Biochemist: The target is cytidylate kinase from the TACK group: MTNMIIAIAGFHGAGKSTIAKYIAKKYNLRYISSGELFRKIAGERGVSLSELSRIAEEDPSIDYEIDNRIREEAKKGSMVGDALLSGWMLKDVADIKIWLKAPLEVRVKRIADREGRDYNEVYNETLERENSERRRFRKYYGVDLDDLSIYDYILSTHLIDLNTLIKIIDEIISNYMVRREG

The starting nanobody is: DVQLVESGGGLVQPGGSLRLSCAASGRFFSTRAMGWFRQAPGKEREFVVAITGERIINDAVSLEGRFTISRDNAKNTVYLQINSLRPEDTAVYYCASVDAFEWYGSPSEKDFEYWGQGTLVTVSS

Computed backbone of the complex, before any changes:
Amino acid sequence: MTNMIIAIAGFHGAGKSTIAKYIAKKYNLRYISSGELFRKIAGERGVSLSELSRIAEEDPSIDYEIDNRIREEAKKGSMVGDALLSGWMLKDVADIKIWLKAPLEVRVKRIADREGRDYNEVYNETLERENSERRRFRKYYGVDLDDLSIYDYILSTHLIDLNTLIKIIDEIISNYMVRREG
Amino acid sequence: DVQLVESGGGLVQPGGSLRLSCAASGRFFSTRAMGWFRQAPGKEREFVVAITGERIINDAVSLEGRFTISRDNAKNTVYLQINSLRPEDTAVYYCASVDAFEWYGSPSEKDFEYWGQGTLVTVSS
Repeated sequence: MTNMIIAIAGFHGAGKSTIAKYIAKKYNLRYISSGELFRKIAGERGVSLSELSRIAEEDPSIDYEIDNRIREEAKKGSMVGDALLSGWMLKDVADIKIWLKAPLEVRVKRIADREGRDYNEVYNETLERENSERRRFRKYYGVDLDDLSIYDYILSTHLIDLNTLIKIIDEIISNYMVRREG
Repeated sequence: DVQLVESGGGLVQPGGSLRLSCAASGRFFSTRAMGWFRQAPGKEREFVVAITGERIINDAVSLEGRFTISRDNAKNTVYLQINSLRPEDTAVYYCASVDAFEWYGSPSEKDFEYWGQGTLVTVSS
């Protein structure tokens, strides 16, 4: 297993899980995502995902638990983190930090198609969620989600095909490994 | 590594006020939880107040609201305003820091990773 910590971040629908899972498989890293931890916490608490989501909207301790688990898993090494906050959560330990971006409308269409939902409904929901996340993470952690200066790379996921994006990702990681050995 | 340097201590008369400053080095100051502790002669170090993001954690009952924390992220500085000073406030005041993602509002000194050398506040009797 390659000893490397990679943070993949971006808003919902930007392409994080696709890229993070590719990296995990190719470079033999553990895949850790906020979504998977959320499901694990729901199981541990004996509640449905819907019930946990409602609790988390009113109680920030769910976010604190997920974020702490991601940071604790990173201490074990050999990981790719998949979360909106993964760049900030892992800022002191990540070897590579990548922000994936796409326009809101593109991300909303991806979500709506995947979930079989009305575009305008998803658009309004997504905008409200992202505004809430900006406010909560500034309030709780002092994070400005629009401050991308901590990321080593910022990549659009809507301007190139997936195969080309994967080649770029592979070059980034290969170059890092060569420079670390020099 | 984060380095913390307190300043602003000194001798004051009862009823007076002081503003202490803590200058922090390092990146990402805005995402650090910053706290103030104090240690009176012969006593254990005790929590005064802390701030993480925009959340303030204090013991307002025991300190009667006389201690106010603020931060200036542009200057990498946290402040402690102390009003209505009393002789029992005489202590060395310490600035402390921990990553906001690792601090959940506990008033325990064990949760703070970096510490300044302290600044002495003496309130005449």

Structural biologist: Every structure and binding outcome here is a computed prediction rather than a measurement.

Biochemist: Numbering each chain sequentially, how does T31V/T52V/E102K/Y104N fare?

Structural biologist: It comes out ahead in the prediction and becomes the current lead. Val31 in CDR1 keeps threonine's contacts with target Trp88 and Val143, and may suit that nonpolar patch better. Yet much is lost: binder positions 30 and 52 give up backbone hydrogen bonds to the target, and position 104 leaves target Tyr64 and Asn68. In CDR3, Lys102 replaces a salt bridge to target Arg71 with like charges. The contacts don't explain the gain.

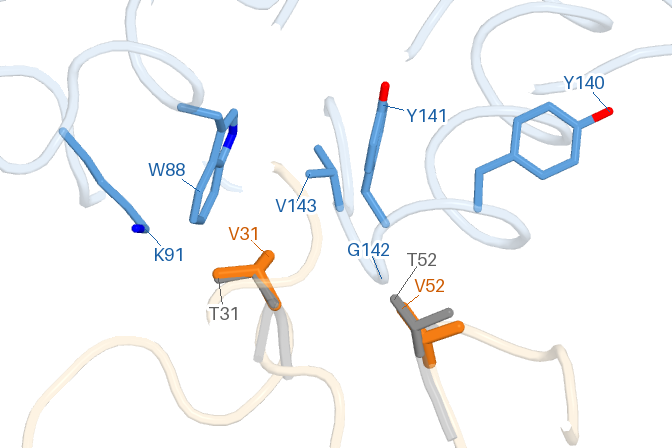
T31V and T52V near target Trp88, Tyr140 and Val143, with old side chains gray, new ones orange and target residues blue. Only one of the repeated predictions is pictured each time, with dashes for its possible hydrogen bonds; the description keeps to bonds found in a majority of the models.

Biochemist: What about R55D/A100L/F101Y?

Structural biologist: The prediction puts it far behind, with no reliable placement. In the current lead, CDR2's Arg55 hydrogen-bonds to target Tyr64, Ala100 rests against target Tyr141, and Phe101 nestles among target Trp88, Met89, Tyr141 and Val143. Aspartate reverses the charge and shortens the reach, while leucine and tyrosine may crowd that patch.

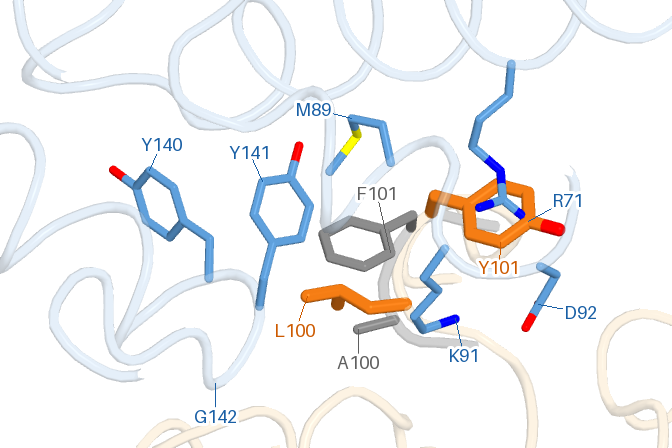
F101Y and A100L laid onto the earlier pose, near target Arg71, Met89 and Tyr141.

Biochemist: And R55L/D99I/A100G?

Structural biologist: This mutant falls far behind in the prediction and docks elsewhere, with Leu55 against target Thr18, Tyr22, Leu162 and Ile166. Asp99's salt bridge to target Lys91 is gone, as is Ala100's contact with target Tyr141. Those losses plausibly undermine the original site.

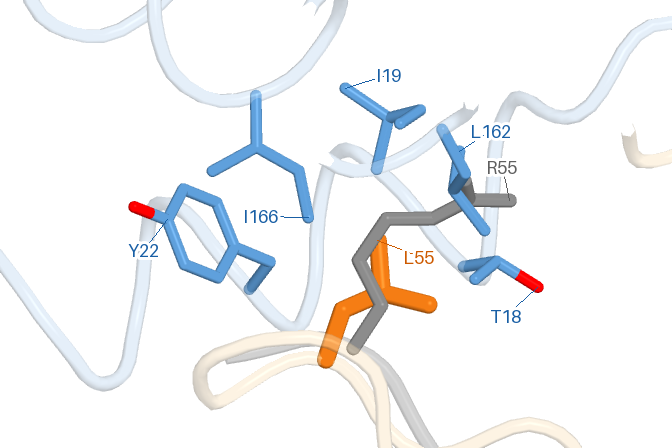
R55L near target Thr18, Tyr22, Leu162 and Ile166, with the old binder laid onto the new pose.

Biochemist: How does F28E/V31I/D99H/A100G do?

Structural biologist: It comes out far behind, without a dependable predicted pose. Phe28 lay against target Trp88, Lys91 and Ile150, a largely greasy surface that may disfavor glutamate. The changes also remove Asp99's negative charge and Ala100's methyl group, so the cause is unclear.

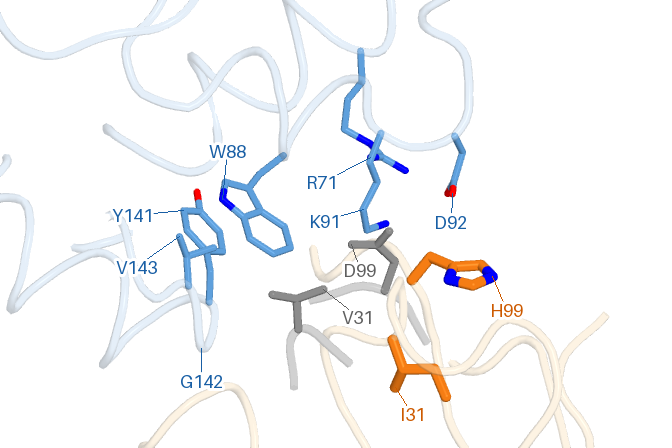
D99H and V31I laid onto the earlier pose, near target Trp88, Lys91 and Val143.

Biochemist: What happens with F28Y/R55L/D99L?

Structural biologist: In the prediction it trails by a wide margin. Leu55 again settles on the alternative patch around target Tyr22 and Leu162, while Tyr28 and Leu99 find no lasting partners. Both relocated mutants so far lose Arg55 and Asp99 together, so their roles can't be separated.

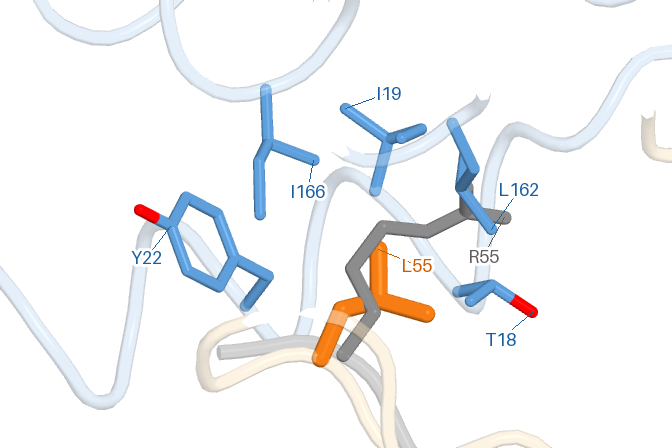
R55L beside target Tyr22, Leu162 and Ile166, with the old binder laid onto the new pose.

Biochemist: And F28T/S30R/V31T/V52T?

Structural biologist: It lands far behind in the prediction, with no clear docking arrangement. The changes remove Phe28's ring from target Trp88, put a bulky arginine where Ser30 grazed target Gly142, and restore two starting threonines. A disturbed CDR1 fit is one possible cause.

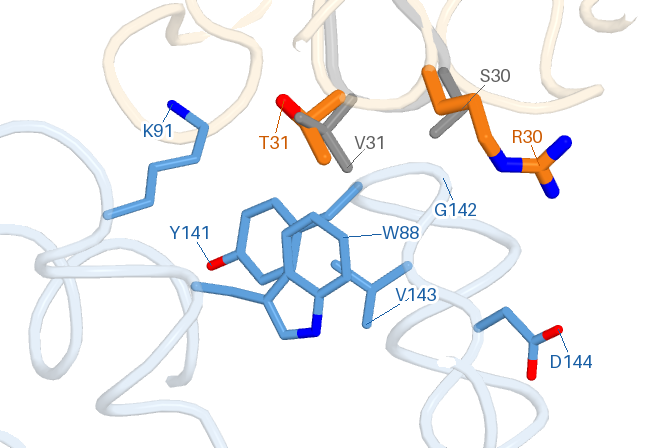
V31T and S30R laid onto the earlier pose, near target Trp88, Gly142 and Val143.

Biochemist: What does F28N/R32Y/D99W do?

Structural biologist: This mutant comes out ahead in the prediction, so the current lead now carries these changes alongside the first four. Trp99 trades aspartate's salt bridge for contact with target Trp88 and Lys91, plus a hydrogen bond to Trp88's backbone. It also removes a negative charge near target Asp92, which now pairs with binder Lys102. Ser30 regains its hydrogen bond to target Gly142, and Phe101's packing shifts from target Arg71 to Leu85. Asn28 retains only target Trp88, and position 32 makes no lasting contact before or after. Trp99 is a plausible contributor, but no mutant isolates it.

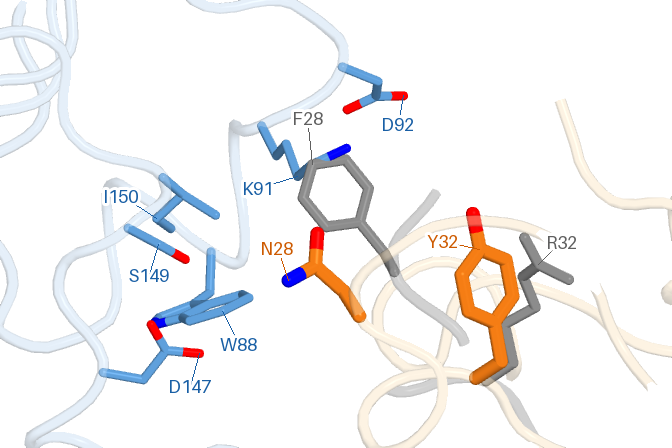
F28N and R32Y, with target Trp88, Lys91 and Ile150.

Biochemist: How about G53R/R55Y/A100G?

Structural biologist: The prediction leaves it far behind and finds no convincing pose. Binder Gly53 skims the target from Arg138 to Gly142, where arginine may not fit. Arg55's contacts with target Pro60, Tyr64 and Tyr140 are also at stake, as is Ala100's with Tyr141.

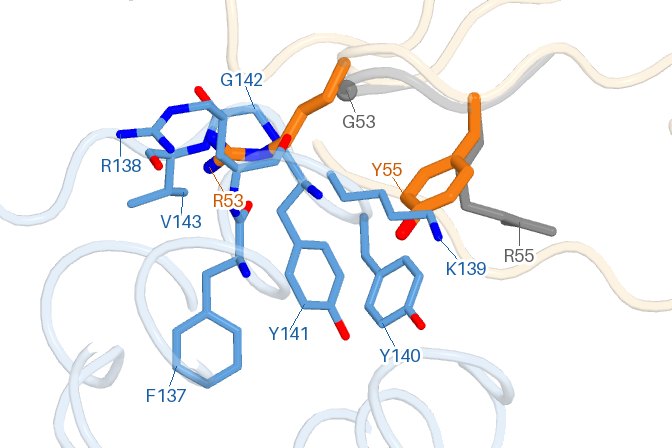
R55Y and G53R laid onto the earlier pose, near target Arg138, Lys139 and Tyr140.

Biochemist: And V31T/V52T/N58G/W99N?

Structural biologist: It is far behind in the prediction, though still at the same site. Thr31 keeps valine's contacts, Thr52 recovers a hydrogen bond to target Tyr140's backbone, and position 58 stays out of contact. But Asn99 only brushes target Lys91 and Asp92, and Lys102's salt bridge disappears. That supports a role for tryptophan's broad ring without proving it.

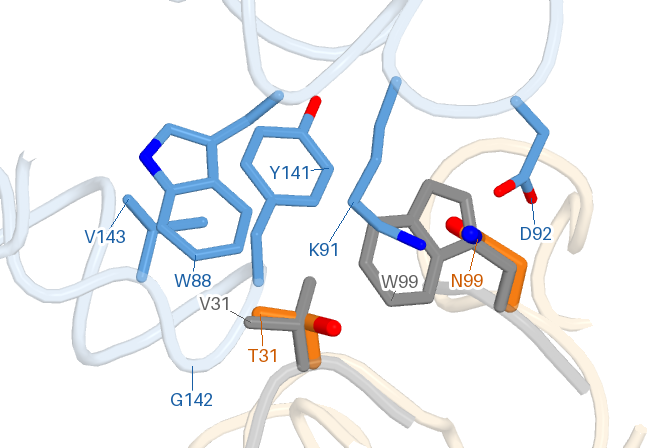
V31T and W99N near target Trp88, Lys91, Asp92 and Val143.

Biochemist: What about N28T/S30R/V31T/V52T?

Structural biologist: This also comes out far behind in the prediction. Thr28 loosens contact with target Trp88, Arg30 touches target Gly142 without serine's hydrogen bond, and Thr31 loses target Val143. Trp99's hydrogen bond goes too. CDR2 gains hydrogen bonds and a salt bridge from Glu54 to target Arg138, but these apparently don't compensate.

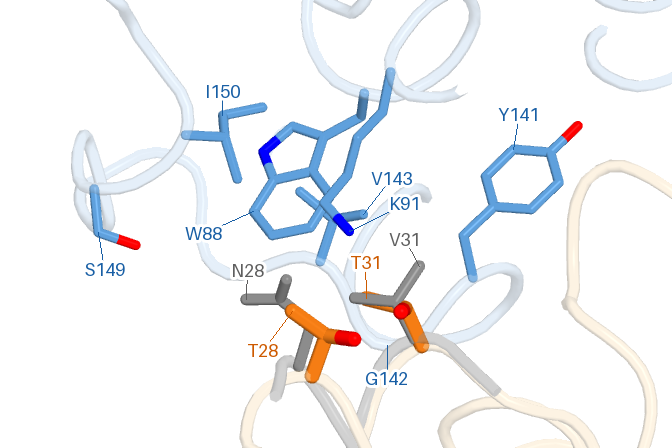
V31T and N28T near target Trp88, Lys91 and Val143.

Biochemist: How does S30N/V31I/G53N/E54D compare?

Structural biologist: It drops far behind, and the predicted placement is uncertain. Positions 30, 31 and 53 all grow where the binder already meets the target around Gly142 and Val143, so crowding is plausible. Aspartate also shortens Glu54, which lay along target Lys139.

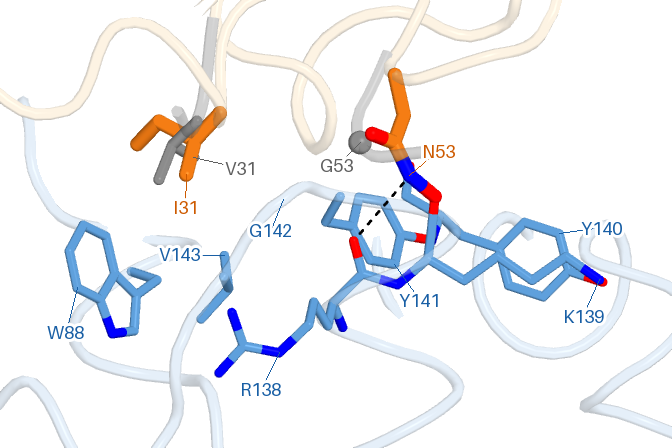
V31I and G53N near target Trp88, Tyr140, Gly142 and Val143.

Biochemist: And V52L/E54W/R55Q?

Structural biologist: Far behind in the prediction, and bound differently. CDR2 leaves target Lys139 and Tyr140, and all three new side chains meet target Leu162, with Trp54 also reaching Thr18 and Arg110. Replacing charged residues with a greasier loop may favor this other surface.

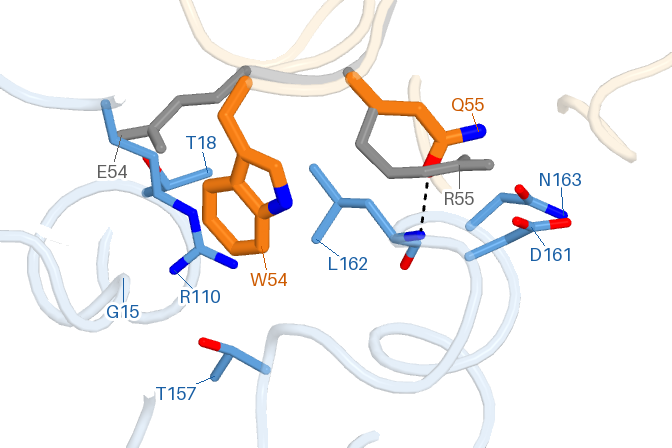
E54W and R55Q near target Thr18, Arg110 and Leu162, with the old binder laid onto the new pose.

Biochemist: What comes of N28K/S30A/V31L/R55Y?

Structural biologist: The prediction places it well behind, with no settled pose. Alanine lacks Ser30's hydroxyl, the likely link to target Gly142. Lys28 and Leu31 alter the surface facing target Trp88, and tyrosine may not reproduce Arg55's flexible reach to target Tyr64.

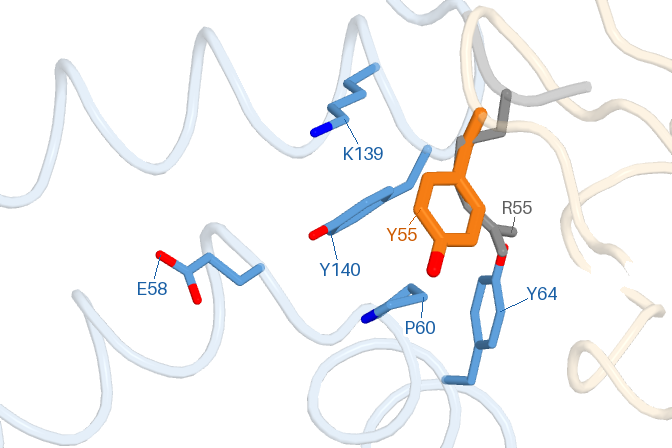
R55Y near target Pro60, Tyr64 and Tyr140.

Biochemist: And N28P/S30T/K102G?

Structural biologist: It comes out a long way behind in the prediction, lacking a trustworthy pose. Proline may distort CDR1 beside target Trp88, and threonine adds bulk by target Gly142. Glycine removes Lys102's charge, which paired with target Asp92.

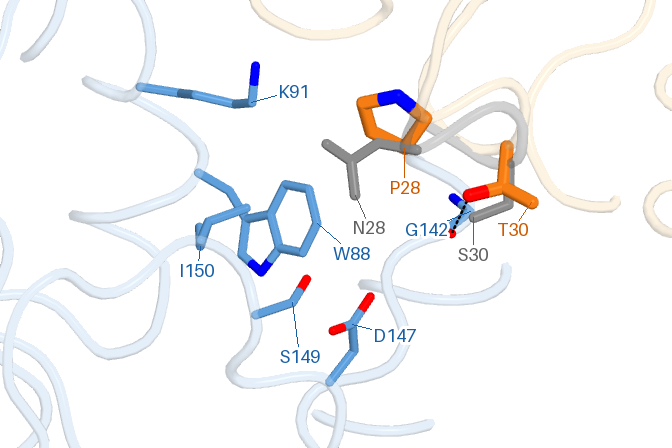
N28P and S30T near target Trp88 and Gly142.

Biochemist: How about N28S/E54D/R55H/F101Y?

Structural biologist: Despite the conservative chemistry, it falls far behind in the prediction, with no firm placement. Shorter side chains at 28, 54 and 55 may fall short of their target partners. Tyr101 would also bring a hydroxyl toward target Leu85, Met89 and Val143, which offer it little polar company.

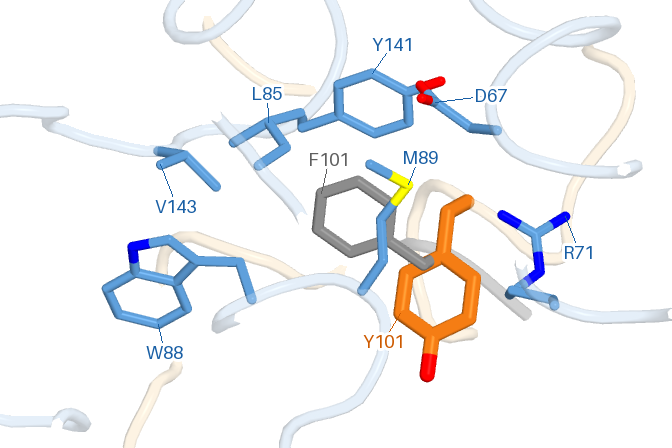
F101Y among target Leu85, Trp88, Met89, Tyr141 and Val143.

Biochemist: And N28W/R55F/F101Y?

Structural biologist: The prediction has it far behind and cannot place it reliably. Trp28 adds bulk beside target Trp88, and Phe55 cannot make arginine's hydrogen bond to target Tyr64. Every mutant with Tyr101 so far loses a clear pose, but each also replaces Arg55.

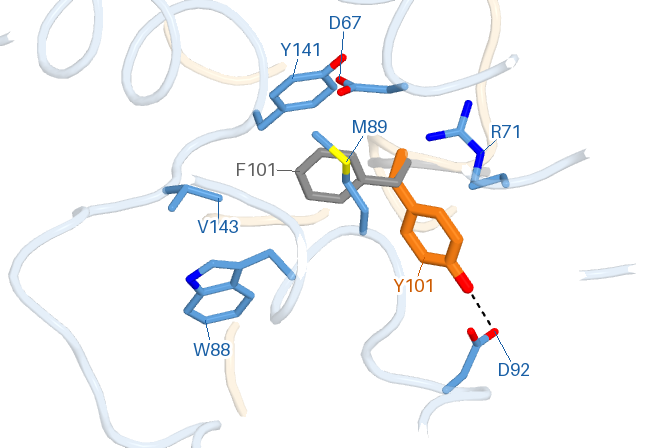
F101Y near target Arg71, Trp88, Met89 and Tyr141.

Biochemist: What about N28L/S30K/E54M/A100G?

Structural biologist: Again it is far behind, with no credible predicted complex. Lysine replaces Ser30's compact link to target Gly142, methionine removes Glu54's charge beside target Lys139, and glycine removes the methyl against target Tyr141. Any of these, or Leu28, could contribute.

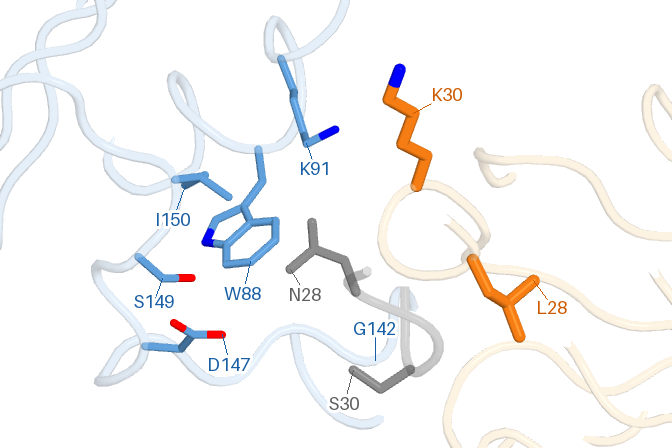
S30K and N28L laid onto the earlier pose, near target Trp88 and Gly142.

Biochemist: And V31L/E54F/R55I?

Structural biologist: That mutant comes out far behind in the prediction, its pose unresolved. Leucine may fit less neatly than Val31 against target Trp88 and Val143. Glu54 and Arg55 give way to nonpolar residues, which probably suit the charge of target Lys139 and the hydroxyl of Tyr64 poorly.

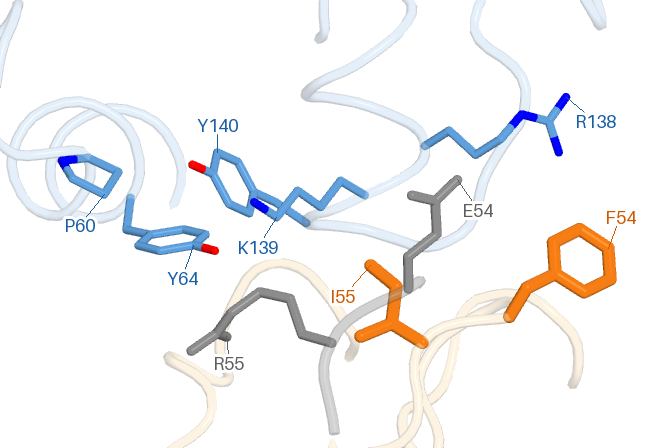
R55I and E54F near target Pro60, Tyr64, Lys139 and Tyr140.

Biochemist: Which design is best overall?

Structural biologist: The current lead, carrying F28N/T31V/R32Y/T52V/D99W/E102K/Y104N, comes out far ahead of the start in the prediction, with a confidently modelled interface. Its sequence is: DVQLVESGGGLVQPGGSLRLSCAASGRNFSVYAMGWFRQAPGKEREFVVAIVGERIINDAVSLEGRFTISRDNAKNTVYLQINSLRPEDTAVYYCASVWAFKWNGSPSEKDFEYWGQGTLVTVSS

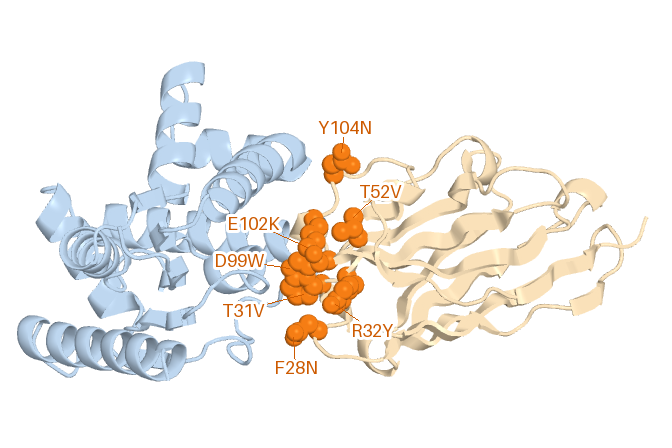
The final complex, with the target pale blue, the binder pale orange and side chains that differ from the start as orange spheres.

Biochemist: What does this target want from a binder?

Structural biologist: The predictions favor an aromatic CDR3 core: Trp99 against target Trp88 and Lys91, and Phe101 among target Leu85, Trp88, Met89, Tyr141 and Val143. Small Ala100 rests on target Tyr141, while positive Lys102 pairs with target Asp92. In CDR1 they favor compact residues, with Asn28 and Val31 on target Trp88 and Ser30 hydrogen-bonding to the backbone of Gly142. In CDR2 they favor tiny Gly53, Glu54 pairing backbone to backbone with target Lys139, and long, polar Arg55 reaching target Tyr64.

They disfavor replacing Arg55, enlarging Ser30 or Gly53, putting glycine at 100 or tyrosine at 101, shrinking Trp99 to asparagine, and making CDR2 greasier. Since every mutant combines several changes, these preferences remain inferences.